Engineer: A phenylalanine in a target loop sits among side chains from both antibody chains. The target is the bacterial endolytic peptidoglycan transglycosylase RlpA, and the binder is an Fv.

Target: MVAISRKFQFLTFSIMLAGCSSMPADVGGNWIGFTESGQASHYADRYQNKKTASGDLYRHNQKTAAHKDLPFGSNVKVTNINNGKSVTVKINDRGPFVKGRIIDLSKSAFSSIGNVSTGLLDVKIEVIR

Starting design: VH: QVQLVQSGAEVKKPGSSVKVSCKASGYLSNYYAISWVRQAPGQGLEWIGGINSYLDKTNYNAKFQGRVTITVDKSTTTAYMELSSLRSEDTAVYFCARAAGHAGAYLMDVWGQGTTVTVSS VL: DIQMTQSPSSLSASVGDRVTITCKASQSIDEYLAWYQQKPGKAPKFLIYADNKVASGVPDRFSGSGSGTDFTLTISSLQPEDFATYFCQQSDSSPLTFGQGTKLEIK

Predicted complex (target, then binder):
């Protein structure tokens, strides 16, 4: 049964449920504490200076990411689950729309938590603001 | 789990206007673009235009410029496409679709069910 | 406007066949291409974008390849539910344009 005072606690207690039920409430809901696990990739070099879905220019050296659903401007902690390294990124693009991938990181964000040559990382993401 | 639900079929006379609605059910961030695409009977797909509701920016296919208006009511998460000065060749199924940009690519990952518009005298 | 030309316009194939559909752009669109499946009376369904970025829920038998002007959609082992019309779409420049479609009939 749902206890009365647990909007944010409820999300944290659902870590094992994150793959199934980490979504916040309806339209315009608060995303803080949202978690998701899956694969991260990175932007290829040809995307440098291309416009993102938010209207920003993509720059390799900025800590940014694409996510399918999170509001633009969300700050997201991305943790590489294999080495425990983390980076905080701002969502400014949409996608990826590829099976198994949950986030595409700027090259600098990806390289701060893993090796670019692997192409993919197993990550957990959490919206922190 | 996002669904786009469109208004029902319309029968219109030449010279009139039609306004089709496209309501997001489930979660839809106002940080998406909505595109409108039509398909005449037995024909392919034709992009009409779209609106980026985050940037408040519309983009129309020049073929429809001057006859089409695309808007969004953010409070109801509903997009609208109004086509004026209807002709028989405007008979088609009209689709809305959530258009998502990724590094300059725009694809339509969620589609409404379509609205049949028939223009006949 | 960028013209998108699909080949073939239609084809018949048997369950289990390997099917290849091509899409050619009138100028380079880099990787800004998407593939859609449309069954009769239904809205298009997004399948693949760019080279081989396959959407969630799309069976593994669907794959894409190409860049620049020449793109290919492949179904490695055709299933009965793959009977549909397939469209490519470019998003390199406005207006967004679609190929004329490839109707796949199962025989």
């Amino acid at each position: 049964m749902v206890a009365i005072s647990r909007k944010f606690q409820f999300l944290t207690f659902s870590i094992m449920l994150a793959g199934c039920s980490s979504m916040p409430a309806d339209v315009g809901g608060n995303w803080i504490g949202f978690t998701e696990s899956g694969q991260a990739s990175h932007y290829a070099d040809r995307y440098q200076n291309k416009k993102t879905a938010s209207g920003d220019l993509y720059r390799h050296n900025q800590k940014t990411a694409a996510h399918k659903d999170l509001p633009f401007g969300s700050n997201v902690k991305v943790t590489n689950i294999n080495n425990g390294k983390s980076v905080t990124v701002k969502i400014n693009d949409r996608g990826p729309f590829v099976k198994g991938r949950i986030i595409d990181l700027s090259k600098s964000a990806f390289s701060s938590i893993g090796n670019v040559s692997t192409g993919l990382l197993d990550v957990k993401i959490e919206v922190i603001r | 789990q996002v669904q786009l639900v469109q208004s029902g079929a319309e029968v219109k006379k030449p010279g009139s206007s039609v306004k089709v609605s496209c309501k997001a059910s489930g979660y839809l961030s106002n940080y998406y673009a909505i595109s409108w695409v039509r398909q005449a009977p037995g024909q392919g797909l034709e992009w009409i235009g779209g609106i980026n509701s985050y940037l408040d920016k519309t983009n129309y296919n020049a073929k429809f410029q001057g006859r089409v208006t695309i808007t969004v009511d953010k409070s109801t998460t509903t997009a609208y496409m109004e086509l004026s000065s209807l002709r028989s060749e405007d008979t088609a199924v009209y689709f809305c679709a959530r258009a998502a940009g990724h590094a300059g690519a725009y694809l339509m990952d969620v589609w409404g069910q379509g609205t049949t518009v028939t223009v006949s005298s | 406007d960028i013209q998108m030309t699909q080949s073939p316009s239609s084809l018949s194939a048997s369950v289990g066949d390997r099917v290849t559909i091509t899409c050619k752009a009138s100028q380079s669109i880099d990787e800004y291409l998407a593939w859609y499946q449309q069954k009769p009376g239904k809205a298009p369904k997004f399948l693949i974008y760019a080279d081989n970025k396959v959407a969630s829920g799309v069976p593994d038998r669907f794959s894409g390849s190409g860049s620049g002007t020449d793109f290919t959609l492949t179904i490695s082992s055709l299933q009965p539910e793959d009977f549909a019309t397939y469209f490519c779409q470019q998003s390199d420049s406005s207006p967004l344009t679609f190929g004329q479609g490839t109707k796949l009939e199962i025989k």

Analyst: That residue is F97. Every structure and binding change here is computed, not measured. Numbering runs sequentially along each chain. Binder residues carry VH or VL, and bare names belong to the target. The baseline is the best design so far.

Engineer: Tell me plainly whether VH R98E helps or harms binding.

Analyst: It harms predicted binding badly. This CDR-H3 arginine forms a salt bridge with D69, though it also lies near the positive K68. The variant has no reliable pose, so repulsion between glutamate and D69 is only an inference. The baseline stays.

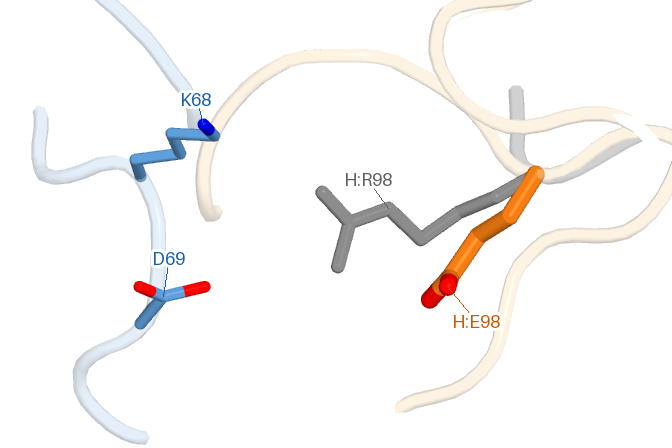
VH R98E is overlaid on the earlier pose near K68 and D69, with the old side chain gray, the new one orange and target residues blue. The close-ups each come from a single predicted structure, whose polar contacts are dashed; the description keeps to bonds found in a majority of the models.

Engineer: Is the binder improved by VH L107Q?

Analyst: It appears not; predicted binding hardly changes. In CDR-H3, glutamine rests against F97 as leucine does. The pose shifts, adding contacts with A53, S54 and Y47 while dropping others with G95 and K99. These may cancel out. The baseline keeps leucine.

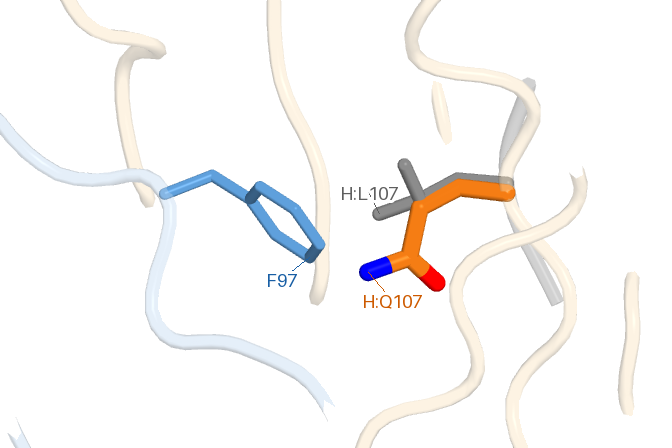
VH L107Q is shown beside F97.

Engineer: What consequence does VH G101D + VL K53Y have?

Analyst: Modelled binding becomes weaker. The CDR-H3 glycine bonds backbone to backbone with R94, while the CDR-L2 lysine touches V98 near the like-charged R46. The variant cannot be placed with confidence, and neither replacement can be blamed alone. Both are dropped.

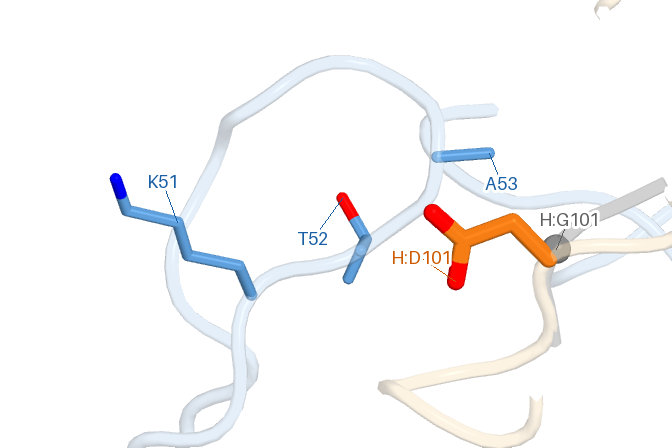
VH G101D is shown with K51, T52 and A53.

Engineer: Is VL E31N better, worse or the same as the baseline?

Analyst: Better, by prediction. In CDR-L1, glutamate makes a salt bridge with R46 and a hydrogen bond to Y47; asparagine hydrogen-bonds to both. As the pose shifts, VL S56 gains a backbone bond with F97 and contact with K99, while VL V54 and VL V58 lose their bonds to K99. A neutral polar group seems sufficient here, and the repositioning may contribute. This becomes the baseline.

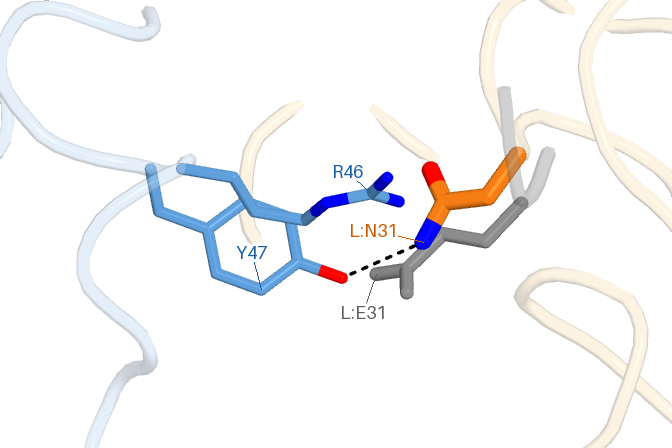
VL E31N is shown with R46 and Y47.

Engineer: Is binding worse or better with VH G101I?

Analyst: Better, as computed. Isoleucine preserves this CDR-H3 position's backbone bond with R94 and adds packing against A53, plausibly filling space that glycine leaves empty. The pose moves, bringing VH Y32 against K68 with a bond to its backbone. VH D109 loses its packing on F97, and VH R98 loses its salt bridge with D69, so that bridge looks dispensable. The replacement carries forward.

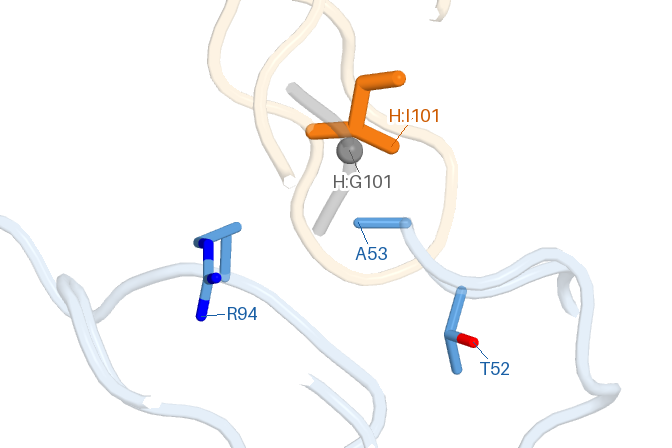
VH G101I is shown with T52, A53 and R94.

Engineer: Does VH H102D help or harm?

Analyst: It greatly harms expected binding. This CDR-H3 histidine lies against R94 and G95 and hydrogen-bonds to D104. Aspartate would bring a negative charge toward that acidic partner, a likely penalty, although no dependable pose confirms it. Histidine stays.

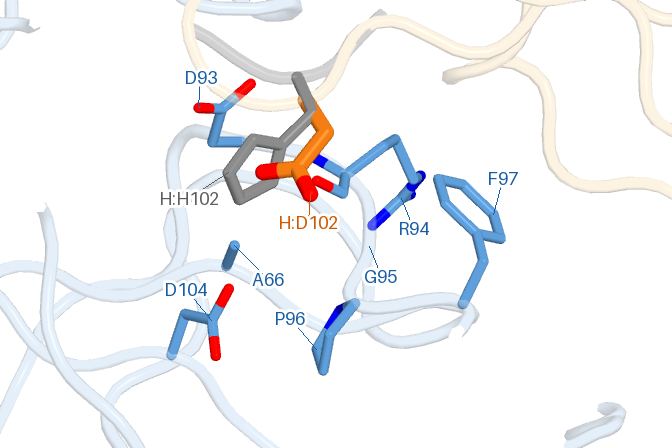
VH H102D is overlaid on the earlier pose near R94, G95 and D104.

Engineer: Does VL Y32D improve the binder?

Analyst: It appears not; predicted binding worsens. The CDR-L1 tyrosine lies against Y47 and K50, whereas aspartate only grazes K50. VL D30 also loses a salt bridge with R46, though VL N31 picks up a hydrogen bond there. The ring's broad surface probably offers more than a negative charge near the lysine does. The baseline is unchanged.

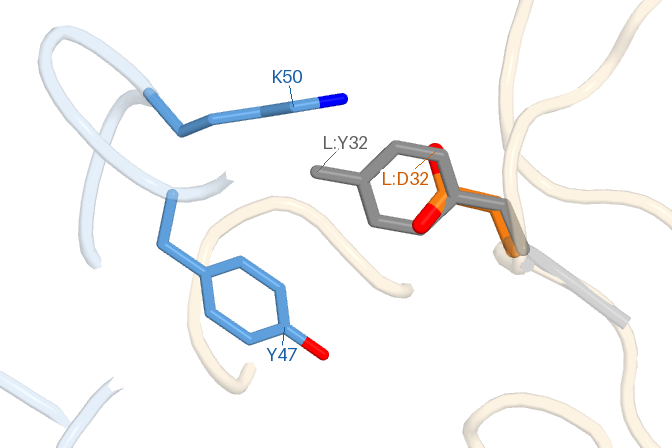
VL Y32D is shown with Y47 and K50.

Engineer: What does VH S29F + VH L107F do to binding?

Analyst: It becomes stronger in the model. In CDR-H1, VH S29 gives up a hydrogen bond to R94, and its phenylalanine finds no lasting target contact. In CDR-H3, VH F107 meets F97 as leucine does, now ring against ring. The pose shifts: VH L28 gains W31 and P71, and VH Y32 reaches F97, while VL F46 leaves F97 and VH Y31 loses a backbone bond to R94. Aromatic packing may help, but this round cannot separate the replacements. Both join the baseline.

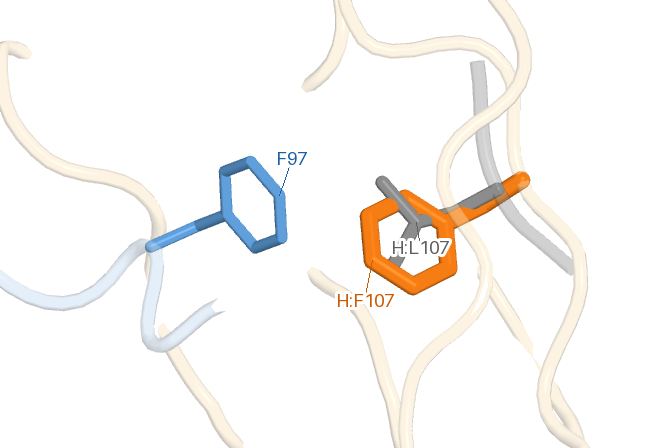
VH L107F is shown beside F97.

Engineer: Is VH I101S + VH A103G better than the baseline, worse or the same?

Analyst: Far worse, by prediction. In CDR-H3, the isoleucine contacts A53 and the alanine nestles against Y43 and Y47, while their backbones bond to R94 and D93 respectively. No trustworthy pose emerges for the variant. Trimming both side chains may remove packing and loosen the loop, but their shares are unknown. Neither is kept.

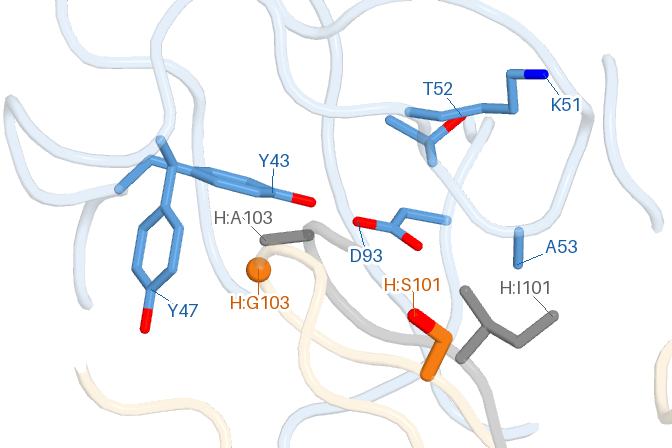
VH I101S + VH A103G is overlaid on the earlier pose near Y43, Y47, A53 and D93.

Engineer: Is binding worse or better with VH Y32F + VH L55F?

Analyst: Much worse, as modelled. In CDR-H1, phenylalanine retains contact with R94 but loses the tyrosine's bond to the K68 backbone and its contact with F97. In CDR-H2, leucine touches G55, whereas the larger ring meets F13 and S14 in a shifted pose. The missing hydroxyl, the added bulk or both could be responsible. The baseline holds.

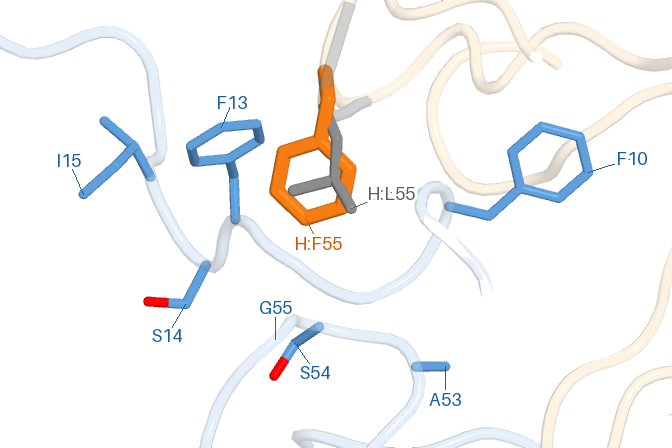
VH L55F is shown with F13, S14 and G55, with the old binder overlaid on the new pose.

Engineer: Tell me whether VH H102Q helps or harms.

Analyst: It harms predicted binding severely. In this baseline, histidine fits against Y43 and D104 and hydrogen-bonds to D104 and the R94 backbone. Glutamine keeps the D104 bond but loses the one to R94 and settles against D93 and R94 instead. The pose shifts, and VH L55 leaves G55. Since aspartate also fares poorly, the ring's shape and bonding geometry probably matter beyond simply reaching D104. Histidine stays.

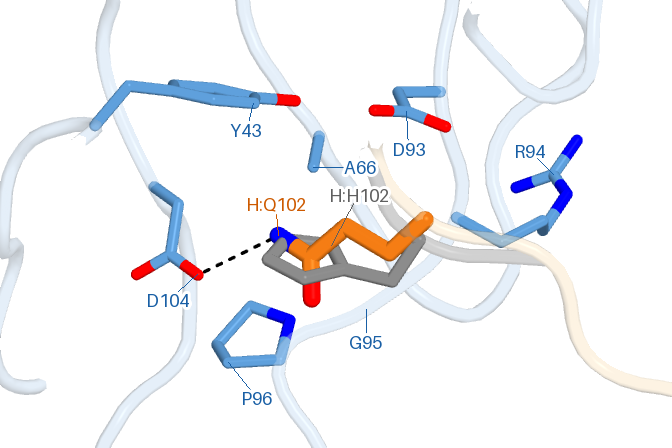
VH H102Q is shown with Y43, D93, R94 and D104, with the old binder overlaid on the new pose.

Engineer: Is the binder improved by VH Y54Q + VL Y49V?

Analyst: It appears not; computed binding worsens sharply. VH Y54, in CDR-H2, covers S54 and F72. VL Y49, in the framework, lies against F97 and V98 and bonds to the F97 backbone. The variant's placement is uncertain. Losing aromatic surface and a hydroxyl bond is a plausible cost, but neither replacement is isolated. Both tyrosines remain.

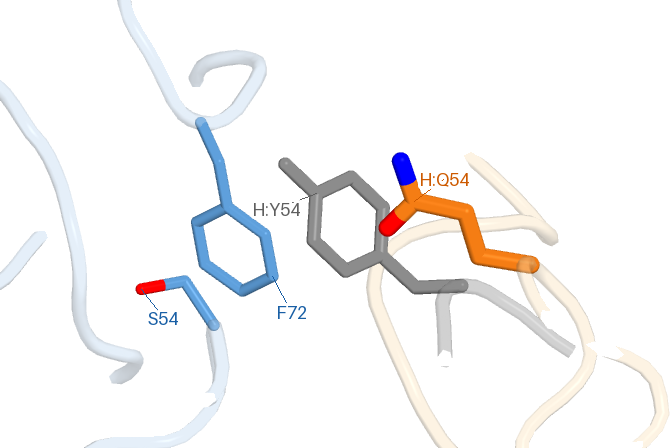
VH Y54Q is overlaid on the earlier pose beside S54 and F72.

Engineer: What follows from VH L28Y + VH Y31I?

Analyst: Predicted binding weakens. Both sit in CDR-H1, and the pose shifts. Tyrosine at VH 28 retains the leucine's contacts with V27 and W31 but trades P71 for M23. Isoleucine at VH 31 meets D69 instead of P71 and F72. Uncovering that nonpolar patch may explain the pair's result. Neither carries forward.

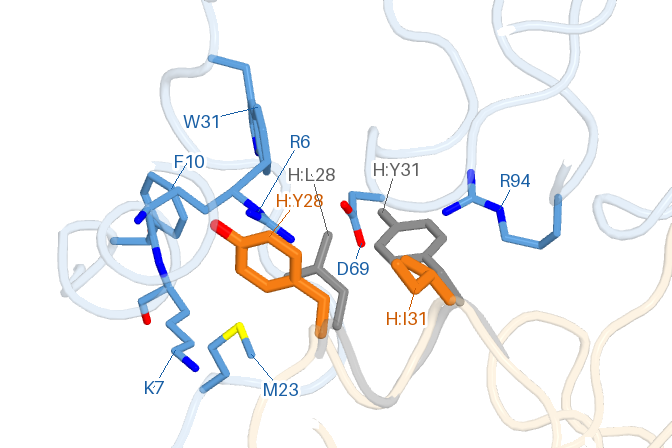
VH L28Y + VH Y31I is shown with M23, W31 and D69, with the old binder overlaid on the new pose.

Engineer: Is VH D109N better, worse or the same as the baseline?

Analyst: About the same, as modelled. Aspartate and asparagine each only brush F97 from this CDR-H3 position, so the charge seems to matter little. Aspartate stays.

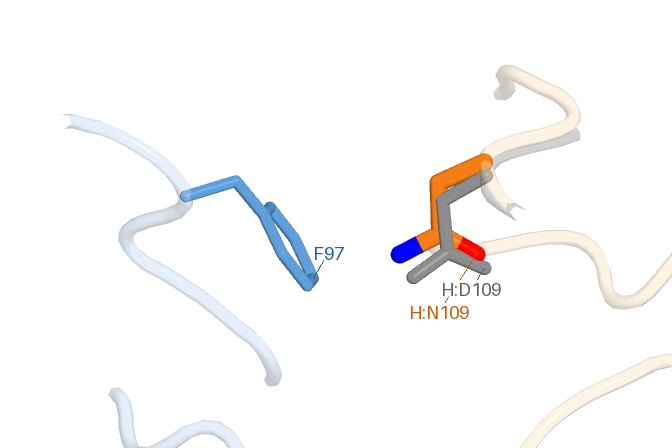
VH D109N is shown beside F97.

Engineer: Which design ranks highest overall?

Analyst: The one carrying VH S29F + VH G101I + VH L107F + VL E31N. Its predicted binding is far better than the start's, and its interface is modelled with confidence.

Final design: VH: QVQLVQSGAEVKKPGSSVKVSCKASGYLFNYYAISWVRQAPGQGLEWIGGINSYLDKTNYNAKFQGRVTITVDKSTTTAYMELSSLRSEDTAVYFCARAAIHAGAYFMDVWGQGTTVTVSS VL: DIQMTQSPSSLSASVGDRVTITCKASQSIDNYLAWYQQKPGKAPKFLIYADNKVASGVPDRFSGSGSGTDFTLTISSLQPEDFATYFCQQSDSSPLTFGQGTKLEIK

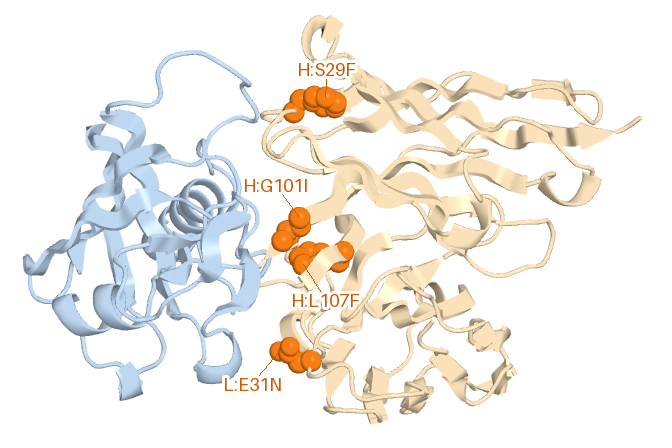
The whole final complex shows the target in pale blue and the binder in pale orange, with side chains that differ from the start as orange spheres.

Engineer: What does this target want from a binder?

Analyst: The predictions favor a closely fitted CDR-H3: nonpolar isoleucine at VH 101 against A53, histidine at VH 102 against Y43 and D104, and backbone bonds to K51, D93 and R94. In CDR-L1, they favor a neutral amide at VL 31 beside R46 and Y47, and an aromatic ring at VL 32 against Y47 and K50.

Other preferences are less certain because they come from paired replacements. The top design surrounds F97 with the rings of VH Y32, VH F107 and VL Y49. It covers P71 and F72 with VH L28, VH Y31 and VH Y54, and keeps the small VH A103 against Y43 and Y47.

The predictions argue against acidic side chains at VH 98, VH 102 and VL 32, against glutamine as a stand-in for the histidine, and against stripping side-chain packing from CDR-H3 or the interface tyrosines.